Q: The target is a galectin from Strongyloidoidea, a superfamily of nematode worms, and the chain shown may be only one domain of it. Galectins are best known for binding sugars that contain galactose. The binder is a 63-residue minibinder.
Target sequence: MGIGDGVTLSFSKEEYNPSVPFSTSINGFATPQHIRIIGQCQKHAKRFYINFSNDSDIVFHFNVRFDEKCVVRNSTENGSWLEEERFEDSFPFHHCKIFTLDFIANENYVECKYDGQFFTEFSYRKWHTNVSSMEIQGDVELHYISVHKD
Starting binder sequence: MEKADFYKAKAVDEDGVEWEIHFLRSKEGETQVYFIKNIATGEESPVEDFNIKYTILESKKIR

Predicted structure:
Amino acid sequence: MGIGDGVTLSFSKEEYNPSVPFSTSINGFATPQHIRIIGQCQKHAKRFYINFSNDSDIVFHFNVRFDEKCVVRNSTENGSWLEEERFEDSFPFHHCKIFTLDFIANENYVECKYDGQFFTEFSYRKWHTNVSSMEIQGDVELHYISVHKD
Amino acid sequence: MEKADFYKAKAVDEDGVEWEIHFLRSKEGETQVYFIKNIATGEESPVEDFNIKYTILESKKIR
Repeated sequence: MGIGDGVTLSFSKEEYNPSVPFSTSINGFATPQHIRIIGQCQKHAKRFYINFSNDSDIVFHFNVRFDEKCVVRNSTENGSWLEEERFEDSFPFHHCKIFTLDFIANENYVECKYDGQFFTEFSYRKWHTNVSSMEIQGDVELHYISVHKD
Repeated sequence: MEKADFYKAKAVDEDGVEWEIHFLRSKEGETQVYFIKNIATGEESPVEDFNIKYTILESKKIR
């Protein structure tokens, strides 16, 4: 019933204690939109992911993998995965620890911050991204999600 | 299962600046600020770079 159970998120919307798996419709992800996710990895978490998708493909896949100690980024084209991006200095996620993830929309890329600090950027691989949904699934508990215009 | 509780607080930093702060508390007792606002100016900012030490003056549960 709650807003977080597939209800369209609008700019300046908040979701308190949303369930996992979480999914929602969104109307694009463009400057100056900013999505904040506060969650907590489960005690024995192996993986969780966030997908930003359009009608056809995953535009941006952000996959936290404890079993590989890596955050894997990718996208799909015609339903097929493209080349994985794994380049970063460290794996900042910890079991049982509260985290804040910020996804900040830019013209040709999304900036990702972990606990307020730059983590990575993901350049869009397709002409225009018409992101229409976001979903979160896996071994994570979600406390708070917001969409901000700033 | 039990979910986080949400709070709204008035706080003051080391320079005497007053802030409206929204934070959550997990059932294990961990807290995380997710929104701040400068009371005097009304200016809002994400907390991504908030490293200022503050003292909570009052708070109330909002959820």
What does the binding site look like?

A: It is mostly the face of a β-sheet, with loops at its edges. The target's I38 and I98 form a greasy center, its Y16, H143 and Y144 add rings on one side, and its L9 and F11 offer another oily patch. Charge surrounds these: the target's E141, D102 and D115 are acidic, while its R36 and K113 are basic. Everything below, structures and outcomes alike, is a computed prediction; nobody has measured the binding. Each mutant is compared with the best sequence so far, the parent sequence.

Q: If we introduced E30→A + P46→V, should we expect the binder to improve? E30 is on the binder's third strand and P46 is in a loop.

A: No, the prediction is a decline, so the parent sequence stays as it is. The binder's E30 lies against the target's I98, and A30 hardly reaches it. V46 does gain contact with the target's L9 and R36, where P46 had nothing steady, but the modelled pose also shifts. Alanine is probably too short to cover I98, though with two mutations together neither can be blamed alone.

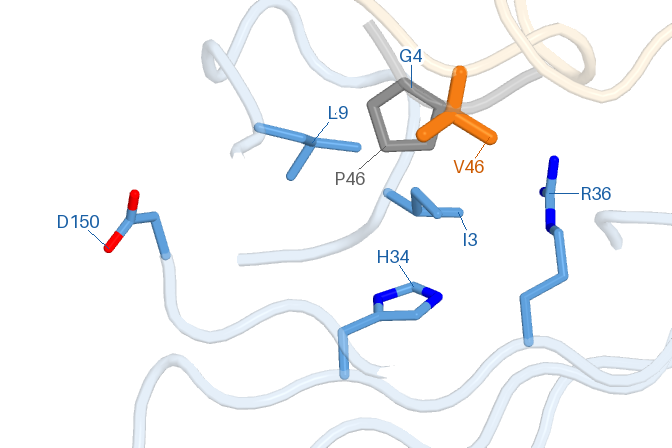
Close-up of P46→V, with the old side chain in gray, the new one in orange and the target's residues, including L9, H34 and R36, in blue. Throughout, dashed lines are the polar contacts of just the one model drawn; the description keeps to bonds found in a majority of the models.

Q: Should E28→T be considered a gain-of-binding variant? That position is in the loop before strand 3.

A: No, predicted binding is neutral, and E28 stays. E28 only grazes the target's Q40, whereas T28 hydrogen-bonds to it. The binder's E30 also picks up a hydrogen bond to the backbone of the target's I98. The contacts alone would suggest a gain, so they don't explain the flat result.

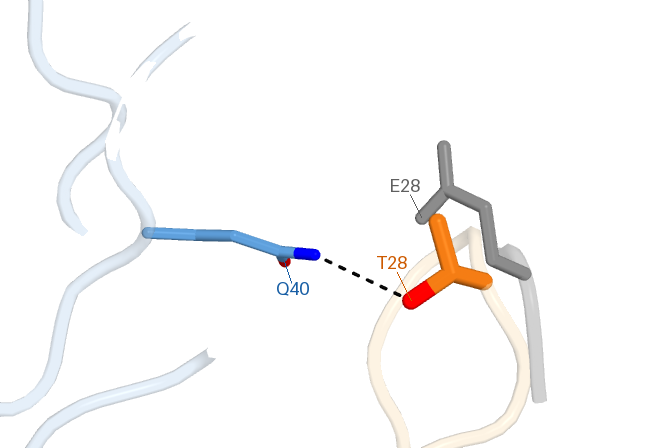
Close-up of E28→T beside the target's Q40.

Q: Would it be possible for you to tell me how binding shifts, if at all, with the S26→N + Q32→R variant? These sit on neighboring strands, 2 and 3.

A: It shifts upward in the prediction, and both mutations enter the parent sequence. The binder's S26 makes only glancing contact, while N26 hydrogen-bonds to the target's Q40 and rests against its H143. Q32 already covers the target's I38 and I98. R32 keeps that cover and adds hydrogen bonds to T100 and the backbone of I98, plus a salt bridge with D115. A positive charge likely suits the acidic D115, but this mutant can't separate the two contributions.

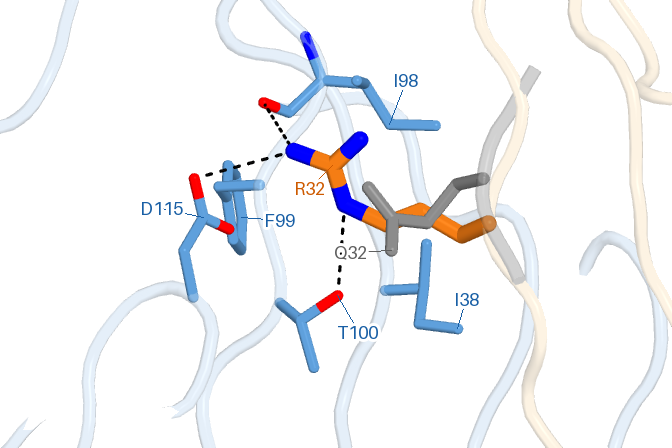
Close-up of Q32→R, with the target's I38, I98, F99, T100 and D115.

Q: Could N26→L + Y34→W boost the avidity of the binder for the target? Y34 is on strand 3, facing the target's Y144.

A: No, the prediction is weaker binding, so N26 and Y34 remain. L26 still touches the target's H143 but loses the hydrogen bond to Q40, as an oily side chain must. W34 actually gains contacts, with the target's I38 and R36 and a hydrogen bond to Y144. Elsewhere, the binder's E28 and E30 lose their hydrogen bonds to the target, and L24 loses its contact with H143. Which mutation does the predicted harm is unresolved.

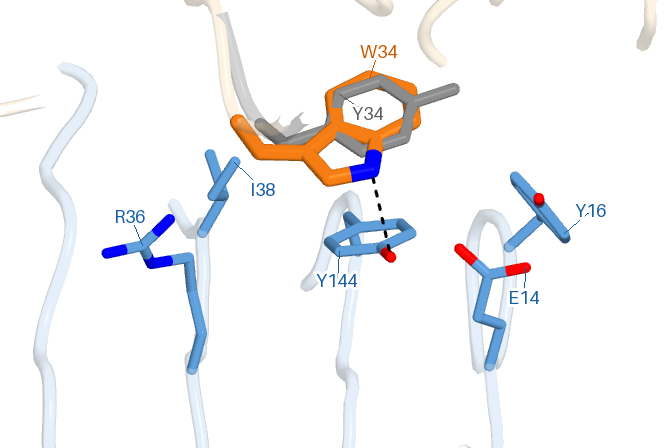
Close-up of Y34→W among the target's E14, Y16, R36, I38 and Y144.

Q: Is the binding of the binder to the target lower or higher after N38→R? This residue is at the far end of strand 3.

A: Neither; it is predicted to be essentially the same, and N38 is kept. Neither side chain has a steady contact with the target. The binder's V47 now leans on the target's R36, with no visible benefit. A position this detached from the target probably has little direct say in binding.

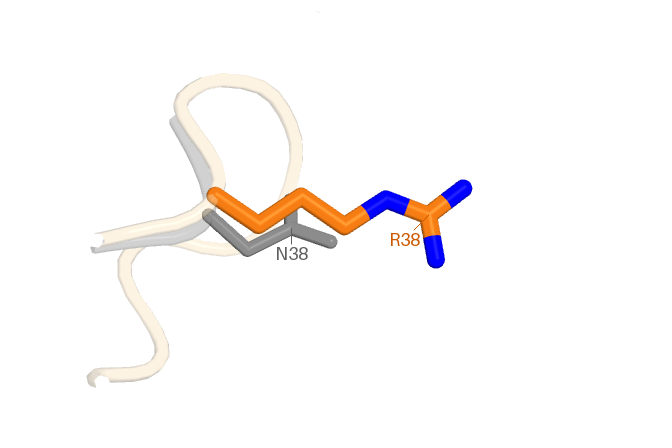
Close-up of N38→R, where no target residue is close enough to be drawn.

Q: Please excuse the basic question, but what does I52→E do to affinity for the target? It swaps an oily loop residue for an acidic one.

A: It leaves predicted affinity alone, and I52 stays. Position 52 of the binder has no steady target contact before or after. Small changes appear elsewhere: the backbone of the binder's Y34 hydrogen-bonds to the target's R36, and P46 settles against H34. Even a large change of polarity seems tolerated here, probably because the side chain doesn't meet the target.

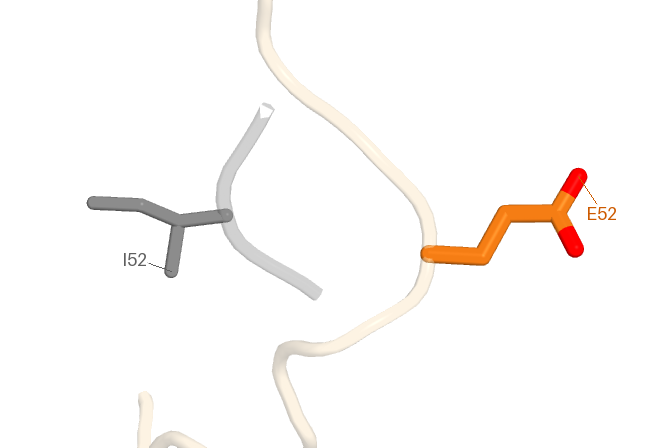
Close-up of I52→E, with the old binder laid onto the new pose and no target residue close enough to be drawn.

Q: If we introduced E2→R, should we expect the binder to improve? That is in the loop at the very start of the chain.

A: Yes, improvement is predicted, and R2 joins the parent sequence. The binder's E2 barely meets the target's E141, and both are acidic. R2 lies firmly against that same residue. Replacing a like charge with an opposite one is the likely reason, although no salt bridge appears in the model.

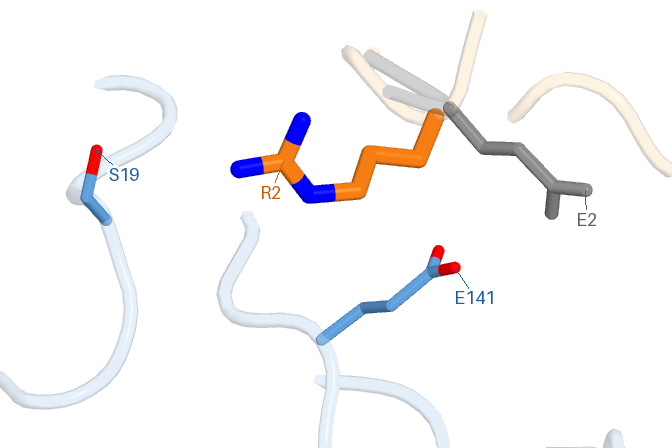
Close-up of E2→R, with the target's S19 and E141.

Q: Should E48→D be considered a gain-of-binding variant? It keeps the acid but shortens the side chain, in a loop.

A: No, predicted binding is neutral, and E48 stays. In the parent sequence, E48 only brushes the target's G116. D48 forms a salt bridge with the target's R36, yet the prediction doesn't reward it. Both residues carry the same negative charge, which may be why the swap matters so little.

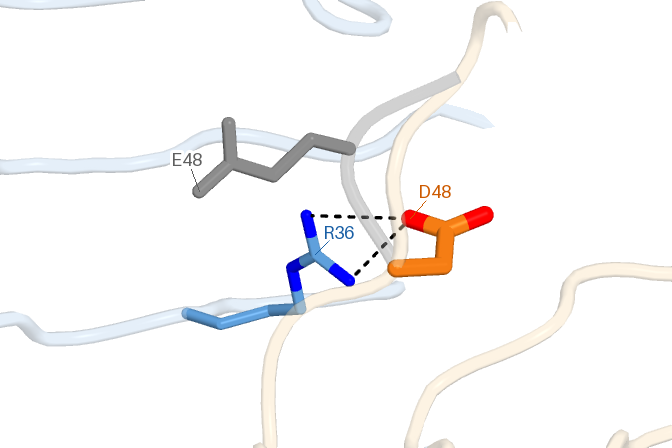
Close-up of E48→D near the target's R36.

Q: Would it be possible for you to tell me how binding shifts, if at all, with the R32→Y variant? It returns to a strand 3 position that has already been changed once.

A: It shifts sharply downward in the prediction, so R32 stays. Y32 still covers the target's I38 and I98 and still hydrogen-bonds to T100, but the salt bridge with D115 is gone. The pose shifts as well, and the binder's N26 and L24 lose contacts while F6, E30 and E44 gain some. Tyrosine has no positive charge to offer D115, which is the likeliest reason for the large drop.

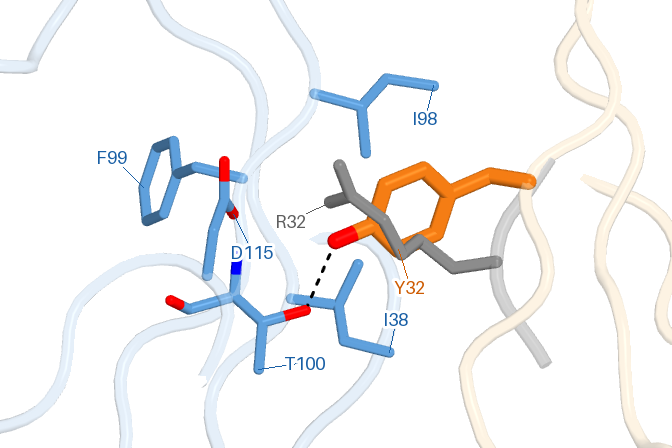
Close-up of R32→Y, with the target's I38, I98, F99, T100 and D115.

Q: Could K3→M + V47→Y boost the avidity of the binder for the target? Both residues are in loops.

A: No, binding is predicted to stay level, and neither mutation is kept. M3 rests on the target's N17 just as K3 does. The backbone of V47 hydrogen-bonds to the target's R36, while Y47 scarcely touches it. Contact with N17 evidently doesn't require a charge at position 3, but the pair can't show whether two small effects cancel.

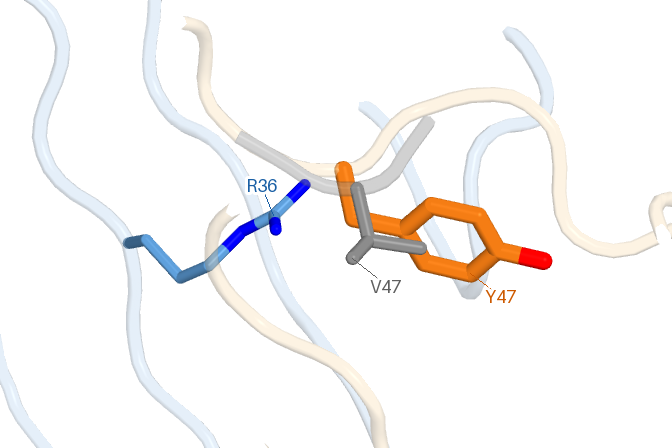
Close-up of V47→Y beside the target's R36.

Q: Is the binding of the binder to the target lower or higher after R63→Y? This is the binder's final residue, on strand 5.

A: Lower, according to the prediction, so R63 is retained. Both the arginine and the tyrosine lie against the target's Y16, and no other contact change stands out. An aromatic partner for Y16 sounds attractive on paper, but the contacts don't say why it does worse here.

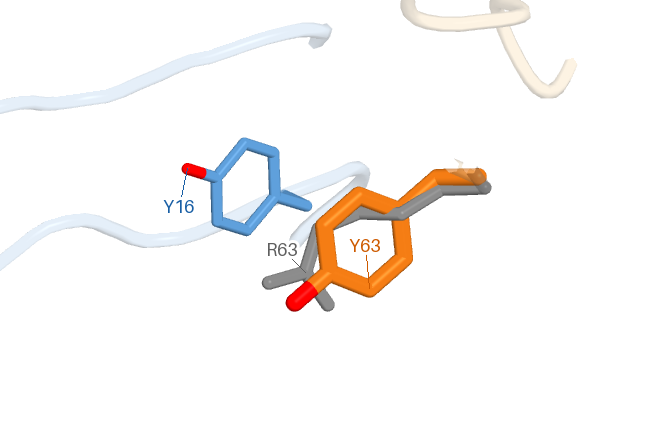
Close-up of R63→Y against the target's Y16.

Q: Please excuse another basic question, but what does F50→L do to affinity for the target? One oily loop residue replaces another.

A: It lowers predicted affinity, and F50 stays. The binder's F50 sits against the target's T100, D115 and G116, whereas L50 has no steady contact at all. Leucine is smaller and lacks the aromatic ring, so it probably can't fill the same space.

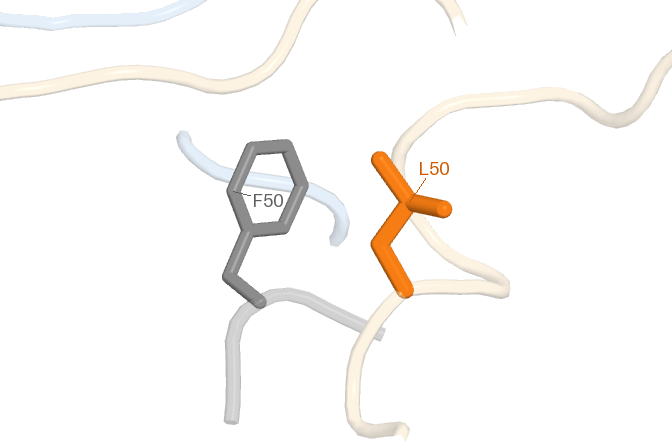
Close-up of F50→L, with the old binder laid onto the new pose and no target residue close enough to be drawn.

Q: If we introduced I36→R, should we expect the binder to improve? This is the binder's own residue 36, on strand 3, not the target's R36.

A: Yes, improvement is predicted, and the mutation is carried forward. Neither I36 nor its replacement has a steady contact with the target. The one gain is elsewhere: the backbone of the binder's P46 now hydrogen-bonds to the target's R36. That is thin evidence, so the contacts don't really account for the benefit.

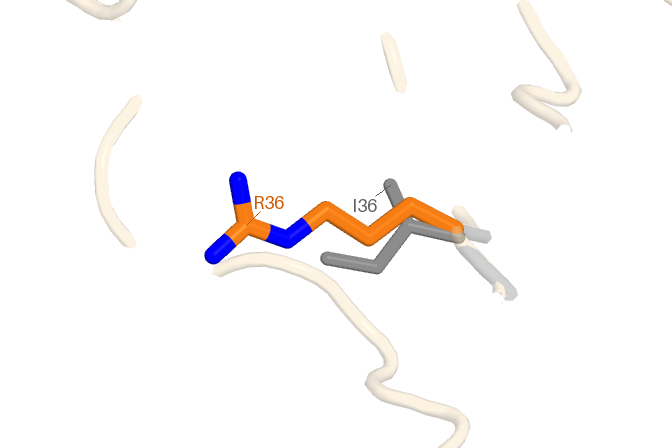
Close-up of I36→R, where no target residue is close enough to be drawn.

Q: Should E28→Q + R63→I be considered a gain-of-binding variant? Both positions have been probed before, with other residues.

A: No, predicted binding is neutral, and the parent sequence is unchanged. Q28 keeps the hydrogen bond to the target's Q40, and I63 still lies against Y16. The binder's E30 and Y34 each add a hydrogen bond to the target, without visible profit. With the main contacts preserved, a level result is plausible.

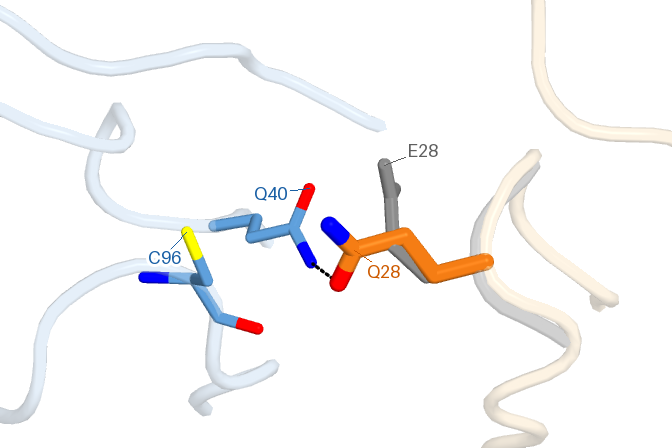
Close-up of E28→Q, with the target's Q40 and C96.

Q: Would it be possible for you to tell me how binding shifts, if at all, with the F35→H + E43→Q variant? F35 is on strand 3 and E43 on strand 4.

A: It shifts downward in the prediction, so both original residues stay. The binder's F35 covers the target's L9 and F11, while H35 only grazes F11. Position 43 has slight contact either way. The neighboring E44 also loses its hold on the target's T8 and L9. Histidine is more polar than phenylalanine and probably suits that oily patch less, though the mutations came as a pair.

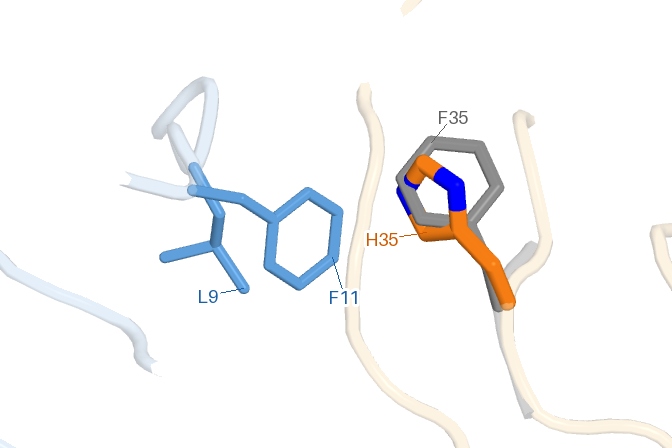
Close-up of F35→H, with the target's L9 and F11.

Q: Could T31→I boost the avidity of the binder for the target? T31 is on strand 3, next to R32.

A: No, binding is expected to stay level, and T31 is kept. T31 barely meets the target's I98, and I31 has no steady contact with the target. The binder's E43 moves against the target's V7, to no clear effect. There was little contact to lose, which fits the flat prediction.

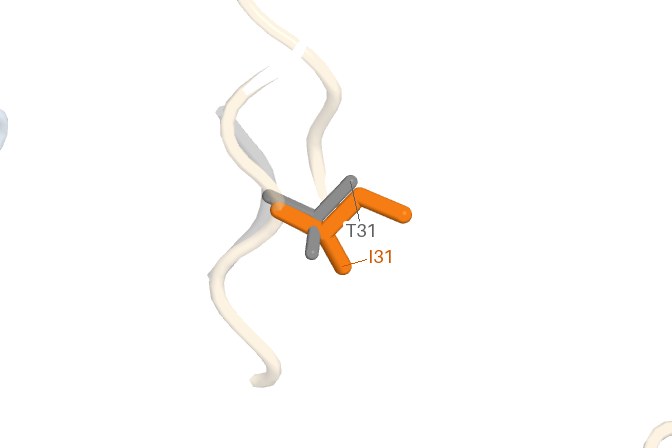
Close-up of T31→I, where no target residue is close enough to be drawn.

Q: Which sequence stands as the overall best, and what does it carry?

A: It is the parent sequence with S26→N, Q32→R, E2→R and I36→R, predicted to bind far better than the starting binder. Its modelled interface is a confident one.
Final binder sequence: MRKADFYKAKAVDEDGVEWEIHFLRNKEGETRVYFRKNIATGEESPVEDFNIKYTILESKKIR

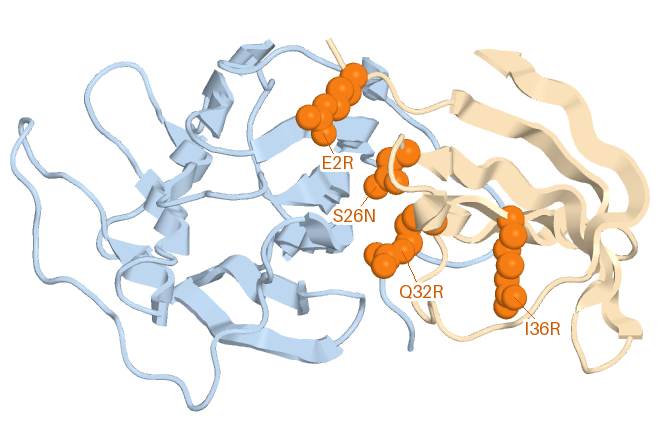
The whole final complex, with the target in pale blue, the binder in pale orange and the side chains that differ from the start as orange spheres.

Q: So what does this target want from a binder?

A: The predictions favor a positive charge at binder position 32 above all, where arginine pairs with the target's D115 while covering I38 and I98; neutral tyrosine fares far worse there. They also favor arginine at position 2, facing the target's E141, where an acid is the poorer choice. Position 50 wants a phenylalanine against T100 and D115, not a leucine.

Other lessons are less certain because mutations came in pairs. Phenylalanine at 35 seems to suit the target's L9 and F11 better than histidine, asparagine at 26 looks preferable to leucine near Q40 and H143, and trimming E30 to alanine over I98 looks unwise. Tyrosine at 34 is a safe choice, since tryptophan came with a predicted loss.

Positions 28 and 48 are forgiving, as long as 28 stays polar and 48 acidic, the only kinds tried. At 63, arginine is predicted to beat tyrosine, while isoleucine, tried alongside E28→Q, holds level. Positions 31, 38 and 52 tolerate change, and arginine at 36 helps for reasons the contacts don't reveal. The binder's F6 and L24 also cover the target's rings and I38, but they were never varied, so their importance remains untested. Above all, a new hydrogen bond in a model is no guarantee of a better prediction.